The starting design is a nanobody modelled against a DUF7738 domain-containing protein from Herbaspirillum.

Target sequence: MQEHIITSYVGVGPLKFGMTRDEVHQILGEPLSVDKSWCSEELTEYWSENGLQLTYSETDERLLEISLYPNLQNVQLNGLKLFEVPGRYAFKVLHDWDDAPLAIAGATIFLKLGLAAGGFLHDDDDDKAIAVFAKGRWDDFA

Starting nanobody: QVQLVETGGGLVQPGGSLRLSCTASGFRLGPNKVTWYRQAPGKQRELVAVISPLGLYTNYTDSVRGRFTISRDNTKNMVYLQMNSLKPEDTAVYYCNVFPYDSWGQGTQVTVSS

Folding the sequences together gives this model.
């Protein structure tokens, strides 16, 4: 998978929220690593040297969250290449698109965009992270 | 090679507090889930607390819930374990670990005794 186009509350490229692990594996092949979130029991699978991380619901193992890191190419939302422009510029554009984000635990949750962003205001580009989430997953932080 | 460093351990009286720190050399913790484990003498290593890469999700083993708090500061490349209301049964060597890397530091000793 060489394109990572975010569609808010739908998914990233061919990956859609609500997919089963089997459906994801048909698209991506087998994951490099699998980690069961011990306390929540939300399973996380890893591809692309941990740059692509998929988290599934505890009860029925349906895709809830897609996390994206800077070693991925062509990660974009609405034509903004999130990891290929200066972090402060990307963050400003996200804030222009959602002017009332929530700051929680060092991350910024853009509920209008269906994603959380961290590390974009840091000097080190490797600190950047994006978590794209299904509708309802993080609404309670509001 | 991931190299983890745990600090902040020590000797403390029951009811006291300690703050443990975890960092990595030449490696950013940001995209990684970080877990604190502990191992008491003669016992198996056990999970203590976990934090997700953005810090939005945390959890704890039942015996420390409400007393310990895991947090992270990705700008400082640090993960912390704030330990309050310490008990003798919390005496152990504490380790941080980064999934999916199977690398362990030396740990930091926490001793709770009167």
């Amino acid at each position: 998978m060489q394109e990572h186009i975010i569609t808010s509350y739908v998914g990233v490229g061919p990956l859609k929220f609500g997919m089963t692990r089997d459906e994801v594996h048909q698209i991506l092949g087998e994951p490099l690593s699998v980690d069961k979130s011990w306390c929540s029991e939300e399973l996380t699978e890893y591809w692309s040297e941990n740059g692509l991380q998929l988290t599934y619901s505890e009860t029925d193992e349906r895709l809830l969250e897609i996390s994206l890191y800077p070693n991925l190419q062509n990660v974009q939302l609405n034509g903004l290449k999130l990891f290929e422009v200066p972090g402060r510029y990307a963050f400003k554009v996200l804030h222009d698109w959602d002017d009332a984000p929530l700051a929680i635990a060092g991350a910024t949750i853009f509920l209008k965009l269906g994603l959380a962003a961290g590390g974009f205001l840091h000097d080190d580009d490797d600190d950047k992270a994006i978590a794209v989430f299904a509708k309802g997953r993080w609404d309670d932080f509001a | 090679q991931v190299q983890l460093v745990e600090t902040g351990g020590g000797l403390v009286q029951p009811g006291g507090s300690l703050r443990l720190s975890c960092t990595a050399s030449g490696f950013r913790l940001g995209p990684n889930k970080v877990t604190w484990y502990r191992q008491a003498p003669g016992k198996q290593r056990e999970l203590v607390a976990v934090i997700s890469p953005l810090g939005l999700y945390t959890n704890y083993t039942d015996s420390v819930r409400g007393r310990f708090t895991i947090s992270r500061d990705n700008t400082k490349n640090m993960v912390y374990l704030q330990m309050n209301s310490l008990k003798p049964e919390d005496t152990a060597v504490y380790y941080c670990n980064v999934f999916p890397y199977d690398s362990w530091g030396q740990g930091t000793q926490v001793t709770v005794s009167s």

Residues are numbered sequentially along each chain, not by an antibody scheme. All structures and effects described here are computed, and none has experimental confirmation.

In CDR1, the binder's R28 forms salt bridges with target D124 and D127, K33 forms another with D35, and P31 lies against Y69. In CDR2, L54 rests on target A107, A116 and A129, and L56 on I104, I109 and W138. From CDR3, F99 covers target S33, V34, D35 and Y46, while framework residues L47 and T75 reach W38 and H122. Each candidate is compared with the template, the best design up to that point.

## Candidate 1: P31->A

The predicted change in binding for P31->A is negligible. Like the proline, this CDR1 alanine lies against target Y69 and hydrogen-bonds to Q53 through its backbone. Neither contact seems to need the proline ring. The template keeps P31.

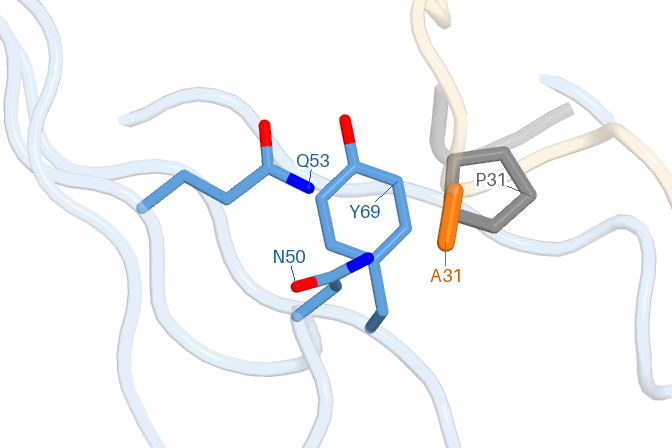
P31->A near target N50, Q53 and Y69, with the old side chain gray, the new one orange and target residues blue. In every panel, a dashed line is a polar contact in that particular model; the discussion ignores those that don't recur across predictions.

## Candidate 2: G30->I and T58->I

With G30->I and T58->I introduced, the predicted affinity for the target rises. In CDR1, G30 has no consistent contact, whereas isoleucine reaches target Y69 and D127, plausibly covering surface that glycine leaves bare. Position 58, in CDR2, has no lasting contact as either residue. The new packing suggests a role for I30, but the two replacements arrive together and neither can be credited alone. Both enter the template.

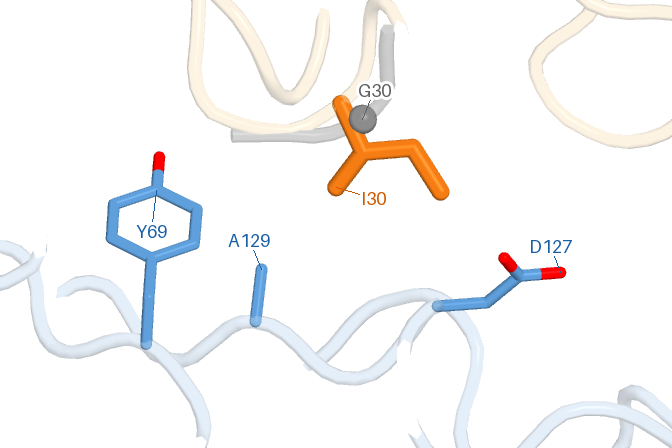
G30->I with target Y69, D127 and A129.

## Candidate 3: K33->N

Grafting K33->N onto the template is predicted to loosen its grip sharply. The CDR1 lysine forms a salt bridge with D35, on a target strand, and asparagine offers only a neutral hydrogen bond to the same residue. A polar partner alone appears insufficient for this carboxylate, which is better served by a long, positive side chain. K33 stays.

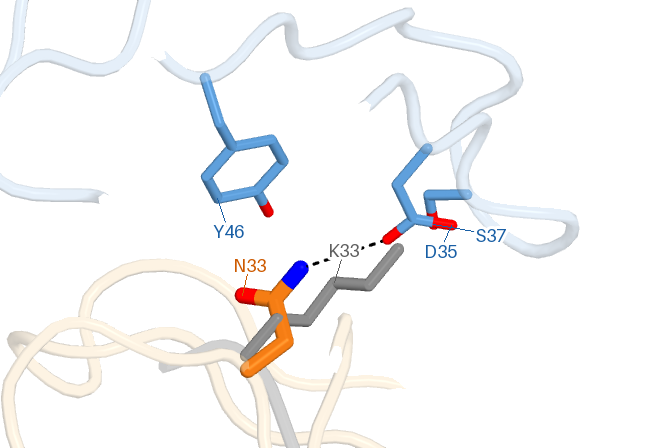
K33->N with target D35, S37 and Y46.

## Candidate 4: Y57->R

For Y57->R, the computed change in binding is a large decrease. The CDR2 tyrosine hydrogen-bonds to target E41. Arginine instead hydrogen-bonds to S40 and forms a salt bridge with E42, and binder L56 gains contact with A107. However, the new positive charge also sits close to target R137. Repulsion, or the difficulty of housing so long a side chain, may outweigh the added contacts. The replacement is dropped.

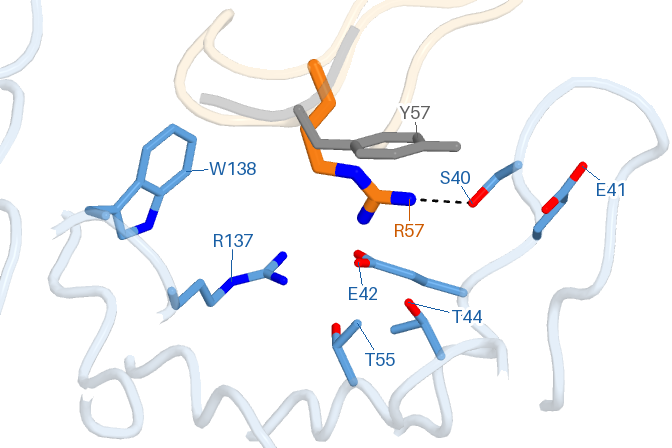
Y57->R with target S40, E41, E42, R137 and W138.

## Candidate 5: N32->H

With N32->H in place, the modelled affinity rises. Neither asparagine nor histidine at this CDR1 position touches the target consistently, so the contacts do not explain the gain. An effect on the shape of the loop, between the contacting residues P31 and K33, is one possibility. H32 joins the template.

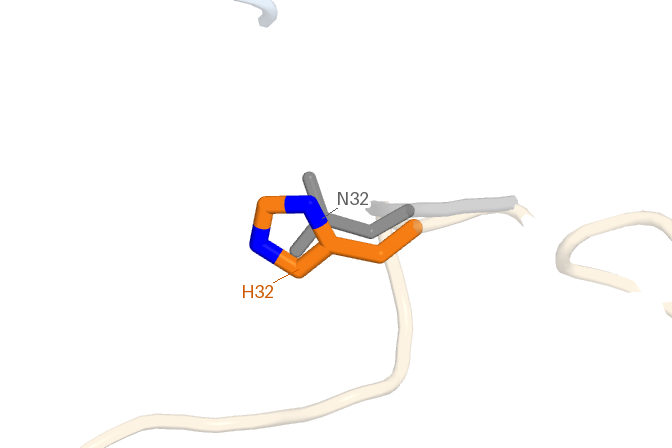
N32->H, with no target residue close enough to be drawn.

## Candidate 6: R28->Y

Placing R28->Y on the template greatly weakens its predicted hold. The CDR1 arginine forms a salt bridge with target D127, whereas tyrosine hydrogen-bonds to D124 and lies against D124 and D126. Elsewhere, binder I30 gains contact with A129 and P100 loses N50. Three aspartates cluster on this part of the target, and a neutral ring probably cannot make up for the lost positive charge. R28 is retained.

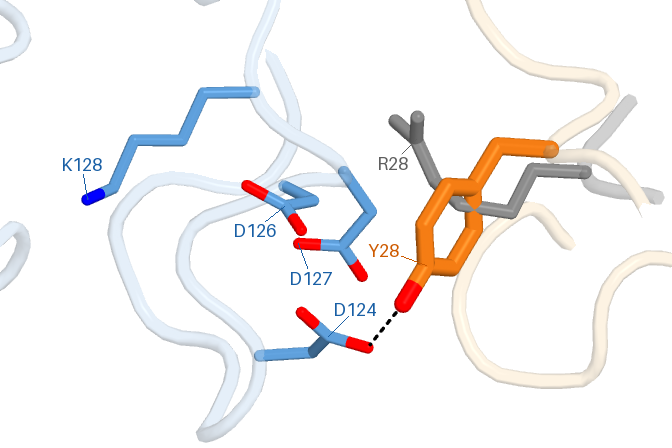
R28->Y with target D124, D126, D127 and K128.

## Candidate 7: P53->L

The predicted effect of P53->L on binding is a steep fall. This CDR2 proline only grazes target Q53 and Y69, and with leucine the binder cannot be placed with confidence, so there are no reliable new contacts to interpret. Proline may hold the loop in a shape that presents L54 and L56, or leucine may simply not fit. The template keeps P53.

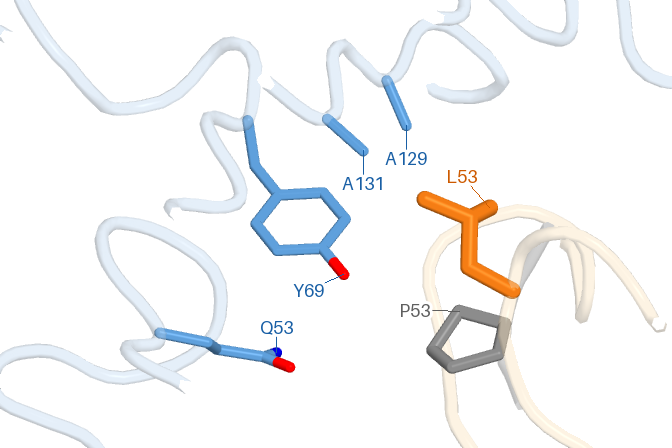
P53->L with target Q53, Y69, A129 and A131.

## Candidate 8: L54->I and Y57->S

With L54->I and Y57->S introduced in CDR2, the expected affinity falls. Leucine covers four target alanines, A107, A116, A129 and A131, while isoleucine, which branches closer to the backbone, reaches only the first two. Y57, which in this template lies against target S40 and hydrogen-bonds to it, gives way to a serine that merely brushes E42, R137 and W138. Binder L56 also loses F141. This candidate alone cannot show which replacement is responsible, and the pair is set aside.

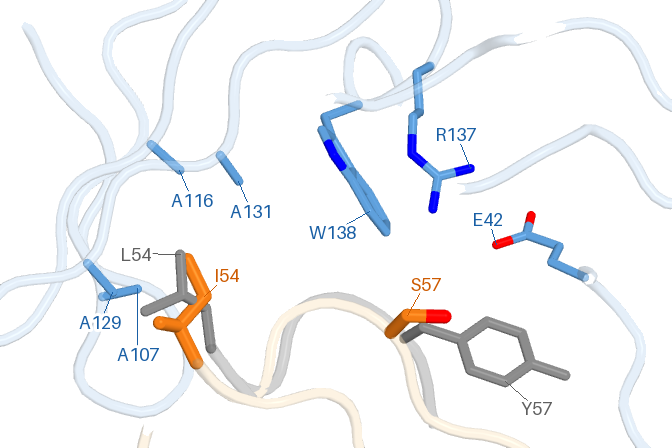
L54->I and Y57->S with target E42, A107, A116, A129, A131, R137 and W138.

## Candidate 9: G55->I

Grafting G55->I onto the template loosens its modelled grip severely. At this CDR2 position, glycine makes only glancing contact with target I104, and isoleucine does no more with A105. The larger changes lie nearby: binder L54 loses A107 and A116, and V50 loses W38, although N59 gains a hydrogen bond to the backbone of target C39. Glycine can adopt backbone angles that branched residues resist, so the replacement probably distorts the loop. G55 stays.

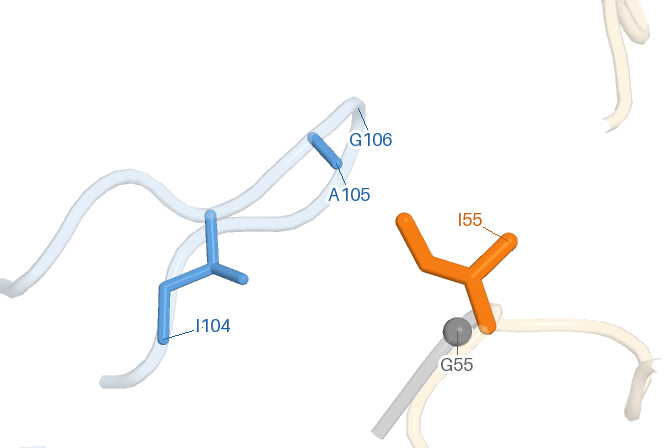
G55->I with target I104, A105 and G106.

## Candidate 10: Y57->S

For Y57->S alone, the predicted change in binding is an increase. The tyrosine's packing and hydrogen bonds with target S40 disappear, and serine only skims E42 and W138. Elsewhere, binder I30 gains A129, and T75 trades packing against H122 for a hydrogen bond to it. The local contacts do not account for the gain, though a small residue may let the binder settle more comfortably. S57 enters the template.

Because serine helps by itself, the loss in candidate 8 points to L54->I, probably through its poorer coverage of the target alanines.

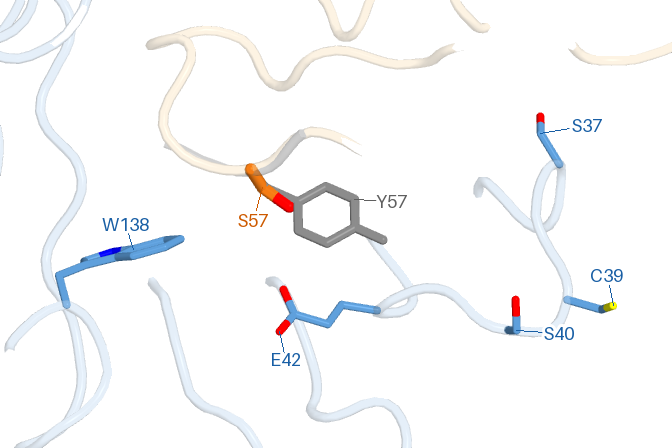
Y57->S with target S37, C39, S40, E42 and W138.

## Candidate 11: P31->I

With P31->I introduced, the computed affinity holds roughly steady. Isoleucine preserves the contact with target Y69 and the backbone hydrogen bond to Q53, and also reaches N50. The backbone of binder I30 gains a hydrogen bond to Y69. These additions bring no clear benefit and, together with the alanine result, suggest a position tolerant of side-chain size. P31 remains.

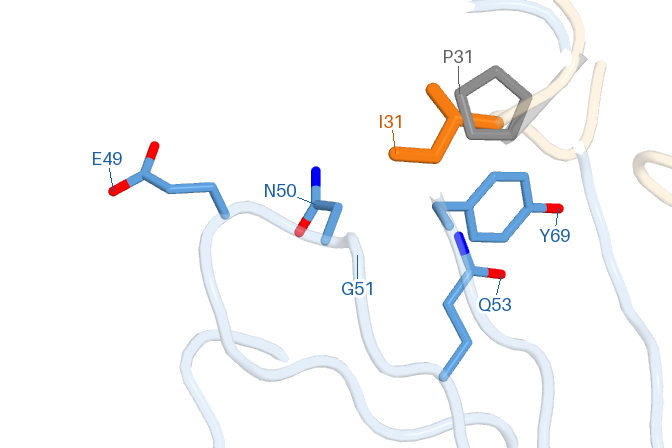
P31->I with target N50, Q53 and Y69.

## Candidate 12: P31->V and S57->Y

Adding P31->V and S57->Y to the template weakens its predicted grip. Valine reproduces the proline's contacts with target Q53 and Y69, and the restored tyrosine presses against E42, which serine hardly reaches. Tyrosine is the likelier cause, since it has already proved less favorable than serine and position 31 accepts both a smaller and a larger residue. Valine is not tested alone, however. Neither replacement is kept.

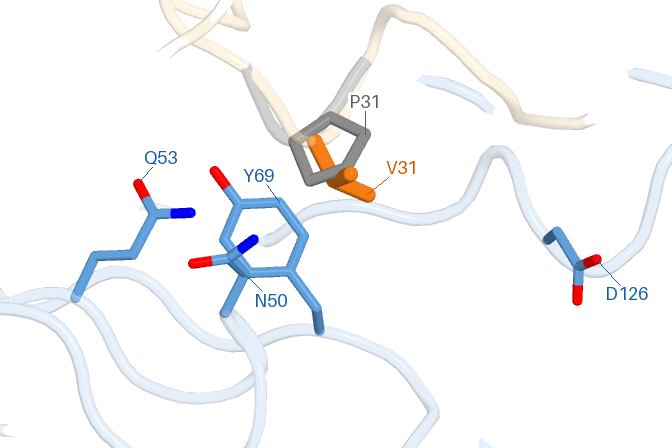
P31->V with target N50, Q53, Y69 and D126.

## Candidate 13: S57->T

The modelled change in binding for S57->T is essentially none. Serine sits at the fringe of target E42 and W138, and threonine at the fringe of R137 and W138. The series at this position suggests that staying small matters more than making contacts, as tyrosine and arginine both engage the target more and fare worse. The template keeps S57.

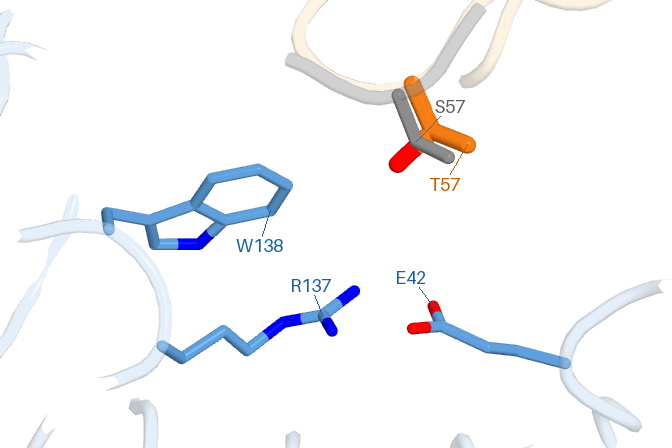
S57->T with target E42, R137 and W138.

## Candidate 14: L56->V

With L56->V introduced, the predicted affinity drops steeply. This CDR2 leucine lies against a hydrophobic group of target residues, I104 and I109 from the strands and W138 and F141 from a helix. The shorter valine keeps only W138, probably leaving the site underfilled.

Other contacts shift as well. Binder V50 moves from W38 to C39, I30 loses A129, and T75 loses its hydrogen bond to H122, while L54 gains A131 and N59 bonds to the C39 backbone. L56 is retained.

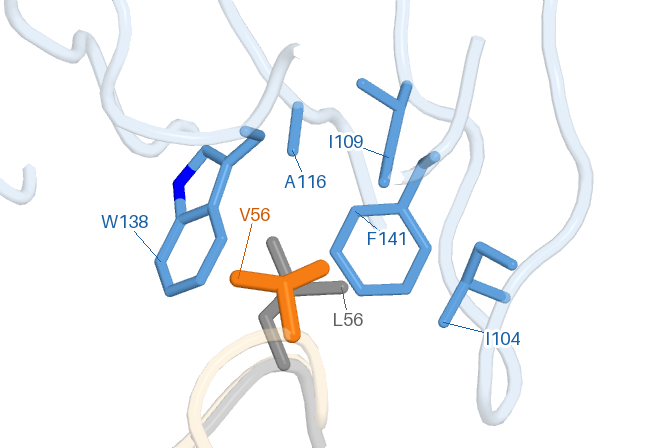
L56->V with target I104, I109, A116, W138 and F141.

## Candidate 15: L56->Y

Grafting L56->Y onto the template is expected to loosen its grip greatly. Tyrosine keeps target I109 and W138, adds A116 and hydrogen-bonds to E65, but gives up I104 and F141. Binder I30 also loses A129. With a smaller and a larger residue both faring poorly, the site appears to select for leucine's shape, and one polar bond does not compensate. L56 again stays.

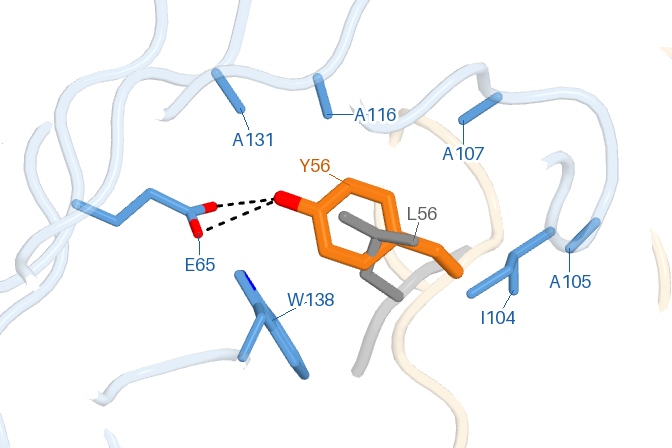
L56->Y with target E65, I104, A116 and W138.

## Candidate 16: I30->H

For I30->H, the predicted change in binding is a large decrease. Isoleucine rests on target D127 and A129. Histidine keeps both, adds K128, and hydrogen-bonds to the backbones of D127 and K128. Binder L54 gains A131, and T75 returns from hydrogen bonding with H122 to packing against it. These contacts do not explain the loss, though partly burying a polar ring may cost more than its hydrogen bonds repay. I30 is kept.

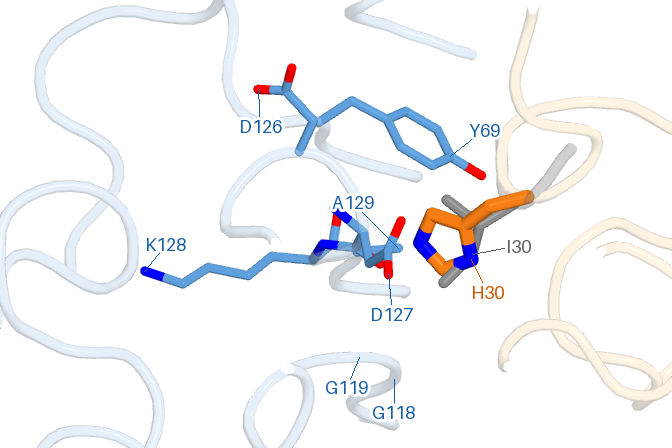
I30->H with target Y69, D127, K128 and A129.

## The resulting design

The best design is candidate 10, which carries G30->I, N32->H, Y57->S and T58->I. It is predicted to bind far better than the starting nanobody, and its interface is modelled with confidence.

Final nanobody: QVQLVETGGGLVQPGGSLRLSCTASGFRLIPHKVTWYRQAPGKQRELVAVISPLGLSINYTDSVRGRFTISRDNTKNMVYLQMNSLKPEDTAVYYCNVFPYDSWGQGTQVTVSS

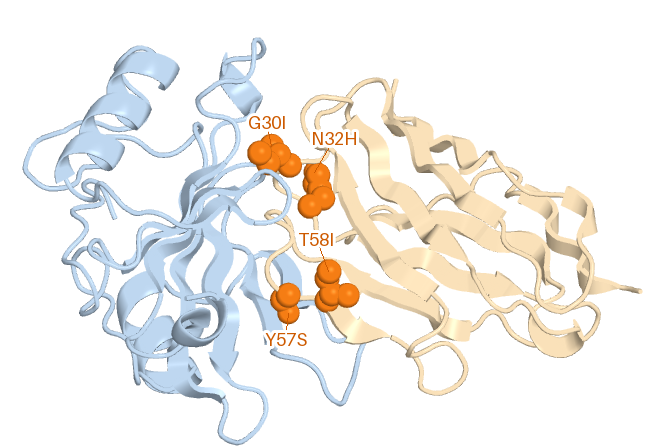
The whole final complex, with the target pale blue, the binder pale orange and the side chains that differ from the start as orange spheres.

## What the target wants

The predictions favor a binder that pairs two positive charges with closely fitted hydrophobic side chains. Binder R28 meets target D124 and D127, and K33 meets D35. At both positions, the neutral substitute tried is much poorer despite forming a hydrogen bond.

Leucine is favored at binder position 54, over the target's alanine patch, and at 56, against I104, I109, W138 and F141. Isoleucine suits position 30, beside D127 and A129, far better than histidine. Binder F99 on target S33, V34, D35 and Y46, L47 and V50 on W38, and T75 at H122 also contribute contacts, although no candidate tests them.

Around these anchors, the predictions favor keeping P53 and G55, probably for loop shape, along with H32 and a small serine or threonine at 57. Position 31 accepts proline, alanine or isoleucine, and the contribution of I58 is unresolved. They argue against removing either charge, resizing or reshaping the two leucines, and adding bulk at 53, 55 or 57, especially a positive side chain near target R137.